# Side-chain substitutions in a minibinder against a DUF3077 protein

The target is a DUF3077 domain-containing protein from Pseudomonadaceae, and the sequence used may represent just one domain.

Target sequence: MQHDDLANSLDECSGLIGQAKISQGTRNHLLSQASIYALFLSDLSSGRLTPDRSHGNAVNSMLELISEFCSQVRTALNTHQAE

The site combines a largely hydrophobic helical surface, including Ile36, Tyr37, Leu39, Phe40 and Met62, with a loop running from Arg48 to Pro51. Polar residues such as His29, Ser35, Asp43 and His55 lie among them.

The binder is a 76-residue minibinder that initially has no reliably predicted position on the target.

Starting binder: MKKYTKEELKEKVKKAKKLSSKQKRKILRLIDEYFGKVSAKEFMFEFLALIPEDIENNPEGYKEIYLEIKEALRNQ

Backbone model:
């Protein structure tokens, strides 16, 4: 999976969360989740987290969580609130 | 004093208001087992393996600790 594509998806999702008609508690929860994922992707792309054979499963698990998060945000917030 | 010590990191975890007692115990055990004993990269991966399901339930608490761990490891 391309980390740049996922980072772009996460940025788009953060924008959707920011504009959504949702409670402030829900917004804060989702934005905090997005922030952790963005920190992880930044550390991965900068080389601070360079996976090797022993760490590949942890990286893949985080990438899957980020991808699923973005999909869930798009599904929940995208079509009705994009207007 | 230029080094972020194991005890300083543990104190930050103990004082984290947004973590449950169970979450604190998991993180403190990780620190006791790995901090200063493995590379910064290895420590971060052990932390990331520990918390994936917990992040969804408590992202605010884990964001704070992620940042503290990164700072503690920057000087390792």
């Amino acid at each position: 999976m391309q980390h740049d594509d996922l980072a772009n998806s996460l940025d788009e999702c953060s924008g959707l969360i920011g504009q959504a008609k949702i409670s402030q508690g829900t917004r804060n929860h989702l934005l905090s989740q997005a922030s952790i994922y963005a920190l992880f992707l930044s550390d991965l792309s900068s080389g601070r987290l360079t996976p090797d054979r022993s760490h590949g499963n942890a990286v893949n698990s985080m990438l899957e969580l980020i991808s699923e998060f973005c999909s869930q945000v798009r599904t929940a917030l995208n079509t009705h609130q994009a207007e | 004093m230029k080094k972020y010590t194991k005890e300083e990191l543990k104190e930050k975890v103990k004082k984290a208001k947004k973590l449950s007692s169970k979450q604190k115990r998991k993180i403190l055990r990780l620190i006791d087992e790995y901090f200063g004993k493995v590379s910064a990269k290895e420590f971060m991966f052990e932390f990331l393996a520990l918390i994936p399901e917990d992040i969804e339930n408590n992202p605010e608490g884990y964001k704070e600790i992620y940042l503290e761990i990164k700072e503690a490891l920057r000087n390792q």

All structures and effects described here come from computational prediction, and none is measured. Each variant is built from, and compared with, the best design so far, called the incumbent.

## 1. Binder position 52

What happens with alanine in place of Pro52, in the binder's helix 3?

Result: The modelled interface improves, and this variant becomes the incumbent. The binder now takes up a defined position, with Ala52 only grazing the target's Met62 and Leu65. Such light contact explains little. Proline lacks a backbone NH and disrupts helices, so its removal probably steadies helix 3.

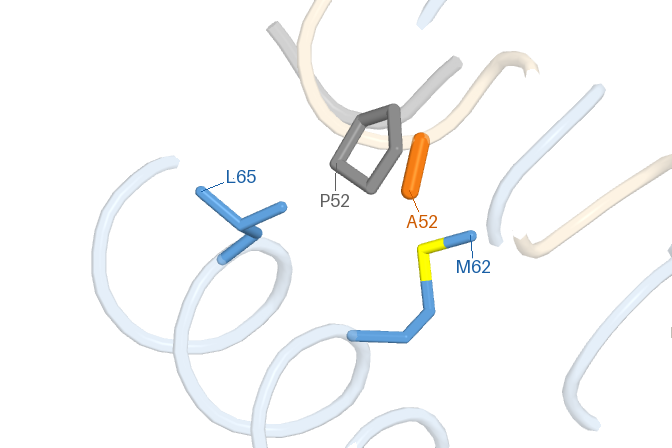
Alanine in place of Pro52 near the target's Met62 and Leu65, with the old side chain gray, the new one orange and target residues blue. The close-ups each come from a single predicted structure, whose polar contacts are dashed; the text follows the consensus of the predictions, so the two can differ.

## 2. Binder positions 41 and 55

How does the design fare with glutamate in place of Lys41 and alanine in place of Ile55, both in helix 3?

Result: The modelled interface deteriorates sharply, and the binder's placement becomes uncertain. In the incumbent, Lys41 hydrogen-bonds to the backbone of the target's Gly47 and rests against Arg48, while Ile55 packs against the target's Ile36 and Tyr37. Glutamate cannot donate that bond and alanine covers less hydrophobic surface, so either could be responsible.

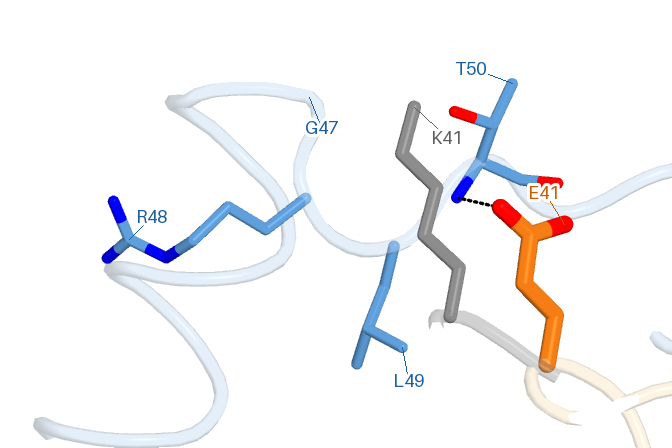
Glutamate in place of Lys41, beside the target's Gly47, Arg48, Leu49 and Thr50.

## 3. Binder positions 55 and 66

What follows from leucine in place of Ile55, in helix 3, and phenylalanine in place of Tyr66, in helix 4?

Result: The variant comes out behind in the prediction, with no dependable docking position. Tyr66 lies against the target's Leu39 and hydrogen-bonds to Asp43, using a hydroxyl that phenylalanine lacks. Leucine also changes the shape presented to the target's Ile36 and Tyr37. These two effects cannot be separated here.

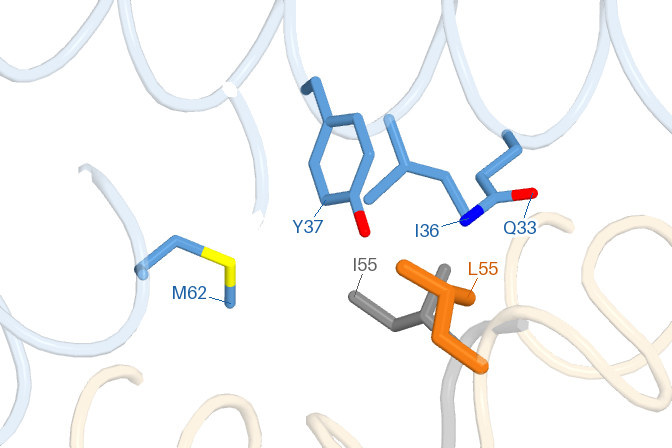
Leucine in place of Ile55, with the target's Gln33, Ile36, Tyr37 and Met62.

## 4. Binder positions 41 and 55

What is the effect of arginine in place of Lys41 and aspartate in place of Ile55?

Result: The pair is expected to reduce affinity greatly, and the binder cannot be placed with confidence. Arginine retains the positive charge and can still donate hydrogen bonds to the target's loop. Aspartate would bring a charge against the target's Ile36 and Tyr37, making it the likelier culprit on chemical grounds, though it is not tested alone.

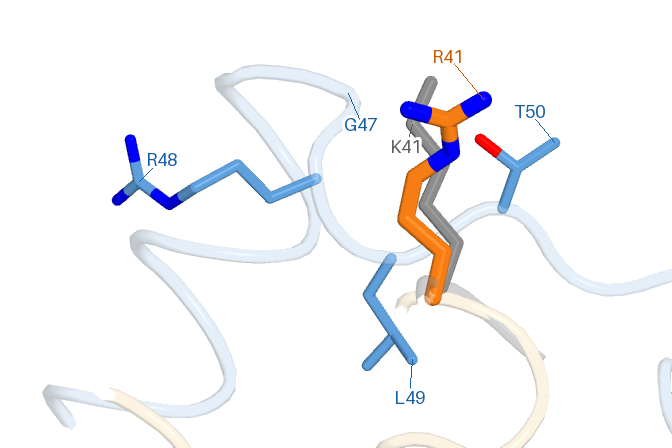
Arginine in place of Lys41, with the variant laid onto the earlier design's pose beside target residues Gly47 to Thr50.

## 5. Binder position 66

What does threonine in place of Tyr66 do in helix 4?

Result: The modelled interaction gets much weaker, leaving no well-defined complex. Threonine has a hydroxyl too, but on a far shorter side chain. The site probably needs both tyrosine's ring, to cover the target's Leu39, and its reach, to bring a hydroxyl to Asp43.

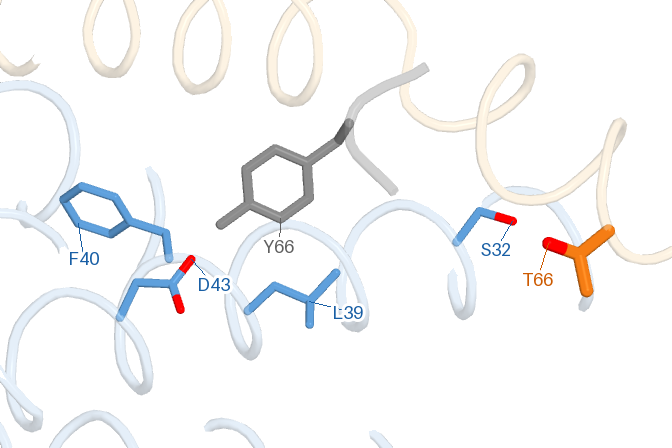
Threonine in place of Tyr66, with the variant laid onto the earlier design's pose near the target's Ser32, Leu39, Phe40 and Asp43.

## 6. Binder position 59

How does valine in place of Pro59, in helix 4, affect the design?

Result: The predicted effect is strongly negative, and the docking becomes unreliable. Pro59 nestles against the target's His29, Ser32 and Gln33. Its compact ring may fit there, and fix the start of helix 4, in a way an open-chain residue cannot. Proline's value thus depends on its location.

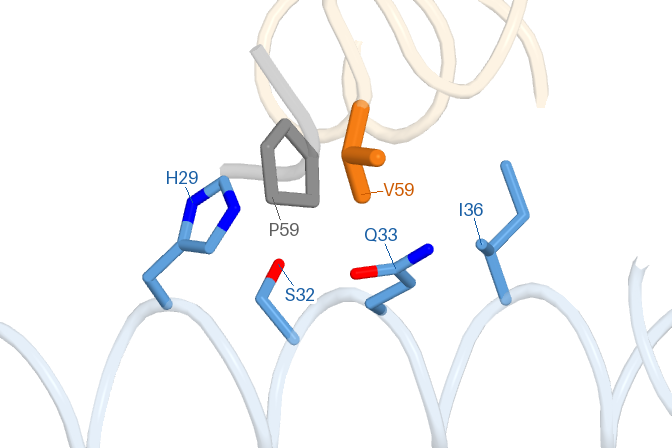
Valine in place of Pro59, near the target's His29, Ser32, Gln33 and Ile36.

## 7. Binder positions 70 and 74

What comes of arginine in place of Lys70 and glutamate in place of Arg74, both in helix 4?

Result: The pair is expected to enhance affinity greatly, and the variant becomes the incumbent, keeping Ala52. Arg70 preserves lysine's salt bridge with the target's Asp43 and also packs against Arg48, despite their like charges. Arg74 makes no stable target contact, whereas Glu74 forms a salt bridge with Arg48, possibly offsetting that repulsion. Elsewhere, the binder's Lys41 stops packing on Arg48 and gains a bond to the Thr50 backbone, and Lys63 gains contact with the target's Leu39. The credit belongs to the pair.

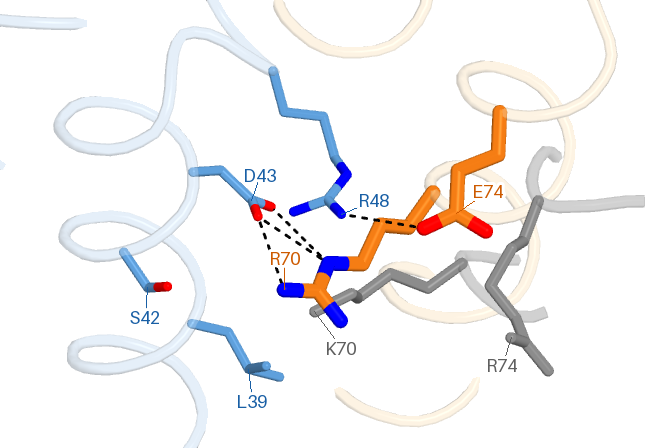
Arginine in place of Lys70 and glutamate in place of Arg74, with the target's Leu39, Ser42, Asp43 and Arg48.

## 8. Binder position 56

What happens with lysine in place of Glu56, in helix 3?

Result: The modelled interaction gets weaker. Both residues hydrogen-bond to the target's His29 through their backbone, so the local contact does not explain the decline. Farther away, the binder's Leu48 loses its packing against the target's Met62, which hints at an indirect effect.

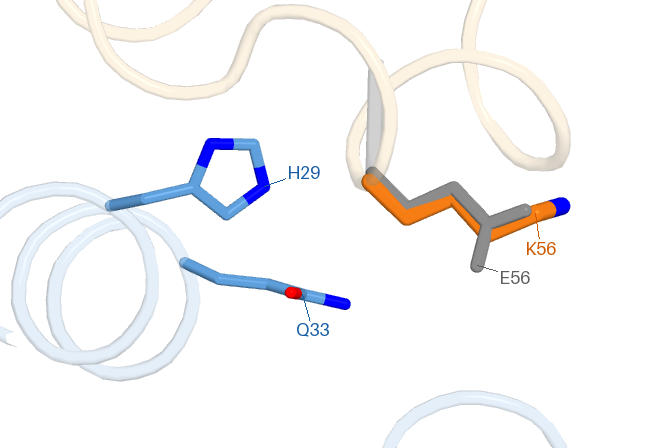
Lysine in place of Glu56, beside the target's His29 and Gln33.

## 9. Binder positions 48 and 56

How do valine in place of Leu48 and aspartate in place of Glu56, both in helix 3, compare with the incumbent?

Result: The variant falls behind in the prediction. Valine still meets the target's Phe40 and Met62, and Asp56 keeps the backbone bond to His29. The binder's Lys41 trades its Thr50 bond for packing on Arg48, Glu42 loses its bond to the target's His55, and Lys63 leaves Leu39. Both new residues favor helices less, and either might shift the fit.

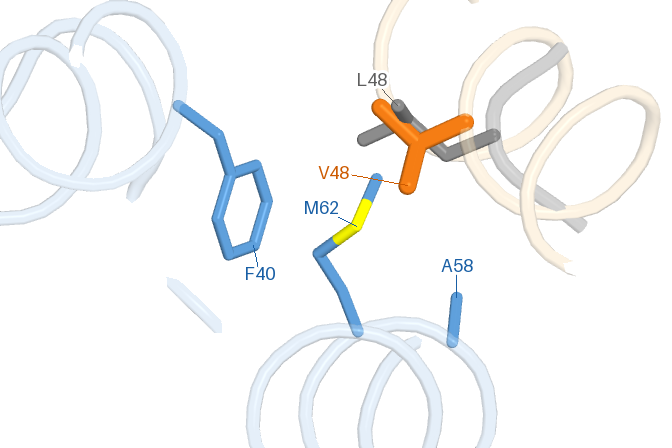
Valine in place of Leu48, with the target's Phe40, Ala58 and Met62.

## 10. Binder positions 52 and 63

What is the effect of glutamate in place of Ala52, in helix 3, and methionine in place of Lys63, in helix 4?

Result: The modelled interface deteriorates greatly. Lys63 hydrogen-bonds to the target's Ser35 and lies along Ile36 and Leu39; Met63 instead sits among hydrophobic residues including Phe40, Met62 and Leu65. Position 52 moves from brushing Met62 and its neighbors to contacting the target's His55, Asn57 and Ala58. The binder's Lys41 and Glu42 lose their bonds to Thr50 and His55. The binder evidently docks differently, and the new contacts do not compensate.

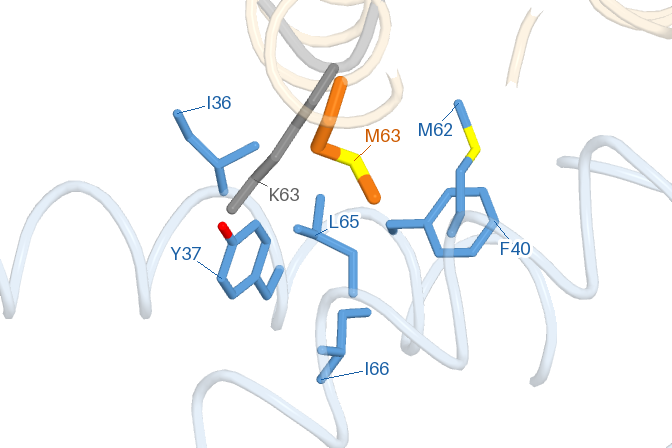
Methionine in place of Lys63, with the old binder laid onto the new pose near the target's Ile36, Tyr37, Phe40, Met62, Leu65 and Ile66.

## 11. Binder positions 59 and 62

What follows from leucine in place of Pro59 and isoleucine in place of Tyr62, both in helix 4?

Result: The predicted effect is strongly negative, with no convincing placement of the binder. The proline ring that fits against the target's His29, Ser32 and Gln33 is gone, as is a tyrosine that only skims the target's Ile36. The outcome resembles that of Val59, though Ile62 may contribute.

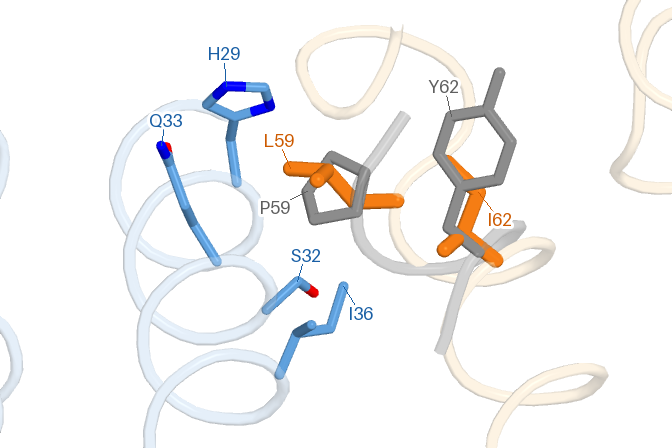
Leucine in place of Pro59 and isoleucine in place of Tyr62, with the target's His29, Ser32, Gln33 and Ile36.

## 12. Binder position 70

What does alanine in place of Arg70 do in helix 4?

Result: This substitution is expected to reduce affinity substantially. The salt bridge with the target's Asp43 disappears, and packing on Arg48 dwindles to a faint touch. The binder's Glu42 and Lys63 also lose packing on His55 and Leu39, respectively. A long, positive side chain here appears to be worth the repulsion from Arg48.

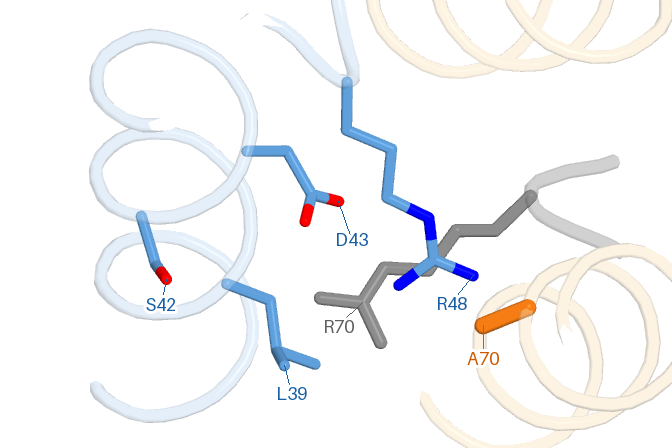
Alanine in place of Arg70, near the target's Leu39, Ser42, Asp43 and Arg48.

## 13. Binder position 56

How does the design respond to methionine in place of Glu56?

Result: The predicted effect is negative. The backbone bond to the target's His29 again survives. The binder's Glu74 gains packing on Arg48, but Glu42 loses its hold on the target's His55, and Lys63 its bond to Ser35. Every replacement tried at position 56 accompanies distant losses, for reasons the local contacts leave open.

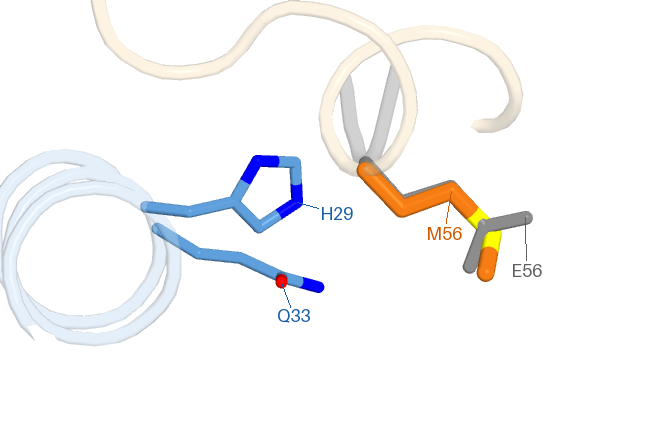
Methionine in place of Glu56, beside the target's His29 and Gln33.

## 14. Binder positions 55 and 74

What comes of leucine in place of Ile55, in helix 3, and tyrosine in place of Glu74, in helix 4?

Result: The modelled interaction gets weaker. Tyr74 packs against the target's Arg48 but, being neutral, cannot keep the salt bridge. Ile55 contacts the target's Tyr37 and Met62 in this incumbent, whereas Leu55 contacts Ile36 and Tyr37. The binder's Lys63 and Tyr66 lose their bonds to Ser35 and Asp43 as packing shifts along helix 4. Either substitution could drive the decline.

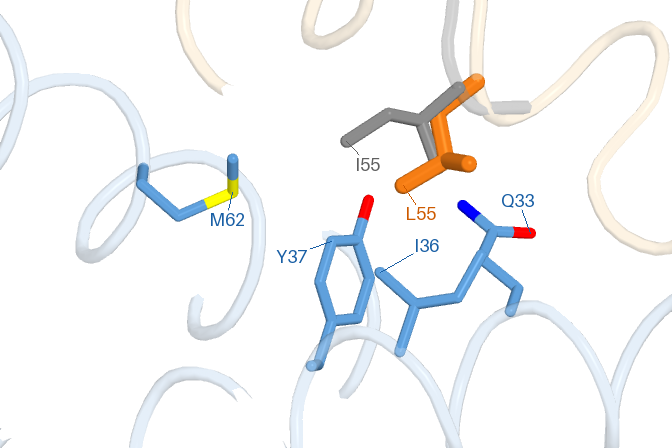
Leucine in place of Ile55, near the target's Gln33, Ile36, Tyr37 and Met62.

## 15. Binder position 42

What happens with threonine in place of Glu42, in helix 3?

Result: The modelled interface is essentially unchanged, so the incumbent stays. Threonine keeps the hydrogen bond to the target's His55. It sheds both glutamate's packing on that residue and its unfavorable proximity to the target's Asp52, and these changes may cancel.

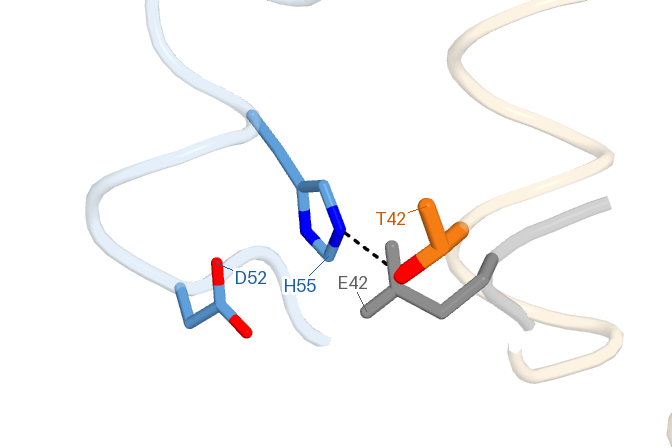
Threonine in place of Glu42, with the target's Asp52 and His55.

## 16. Binder positions 44 and 55

How does the design fare with glutamine in place of Met44 and leucine in place of Ile55, both in helix 3?

Result: The variant comes out far behind in the prediction. Like methionine, Gln44 packs on the target's Leu49, and it adds a hydrogen bond to Asp43. Leu55 again exchanges Met62 for Ile36. Despite some new packing elsewhere, the binder's Lys41 loses its Thr50 bond, Glu42 its packing on His55, and Leu48 its contact with Met62. A polar amide may suit Leu49 poorly, but Leu55 could equally be responsible.

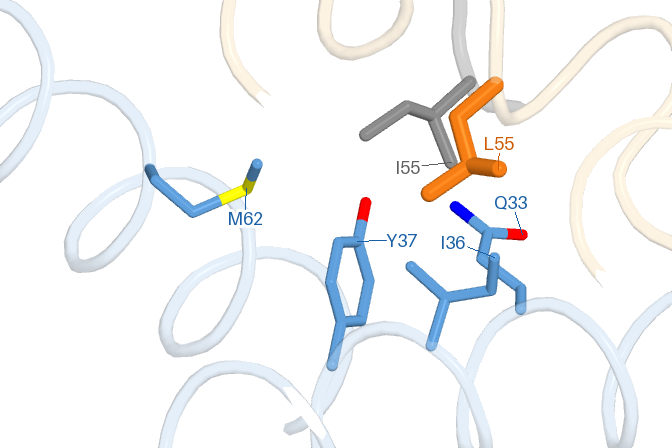
Leucine in place of Ile55, beside the target's Gln33, Ile36, Tyr37 and Met62.

## 17. Binder positions 41 and 42

What is the effect of glutamine in place of Lys41 and aspartate in place of Glu42, both in helix 3?

Result: The modelled interface improves, and the variant becomes the incumbent. Gln41 keeps lysine's bond to the backbone of the target's Thr50, adds one to the Arg48 backbone and packs against Leu49. An amide can both donate and accept hydrogen bonds, which suits exposed loop backbone. The shorter Asp42 gives up packing on the target's His55 but keeps the hydrogen bond and avoids Asp52. Thr42 does likewise without benefit, which points toward Gln41, although neither substitution is isolated.

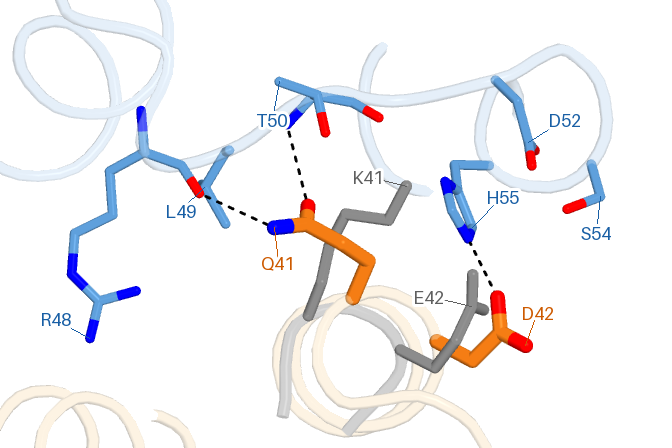
Glutamine in place of Lys41 and aspartate in place of Glu42, with the target's Arg48, Leu49, Thr50, Asp52, Ser54 and His55.

## What the predictions favor

The best design carries Gln41, Asp42, Ala52, Arg70 and Glu74. It has a confidently predicted interface and comes out far ahead of the start.

Final binder: MKKYTKEELKEKVKKAKKLSSKQKRKILRLIDEYFGKVSAQDFMFEFLALIAEDIENNPEGYKEIYLEIREALENQ

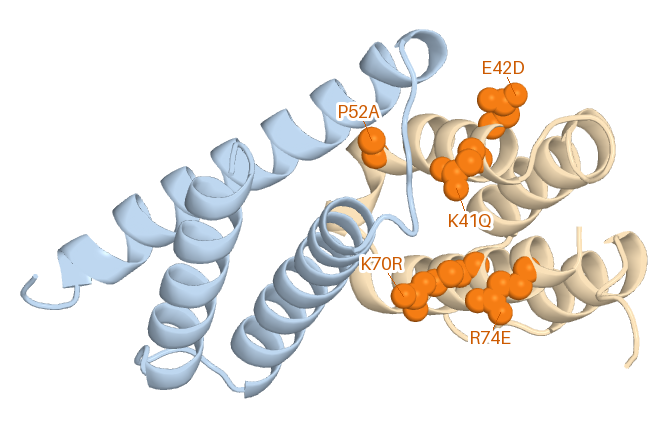
The whole final complex, with the target pale blue, the binder pale orange and side chains that differ from the start as orange spheres.

Along the binder's helix 3, the predictions favor a hydrophobic face: Met44 on the target's Leu49, Leu48 on Phe40 and Met62, and Ile55 on Ile36, Tyr37 and Met62. The binder's Phe45, never varied, lies against Leu49, Pro51, His55, Ala58 and Val59. Beside this face, they favor an amide at position 41 for the target's loop backbone, a hydrogen-bonding residue at 42 for His55, alanine at 52 and glutamate at 56.

Along helix 4, they favor Pro59 against the target's His29, Ser32 and Gln33, Lys63 reaching Ser35, and Tyr66 spanning Leu39 and Asp43, with the untested Leu67 also covering Leu39. Arg70 and Glu74 supply charges complementary to the target's Asp43 and Arg48.

The predictions argue against proline at binder position 52, replacing Pro59 or Glu56, and short side chains at 66 or 70. Replacing Ile55 also looks risky, even with leucine, though that evidence comes entirely from paired substitutions.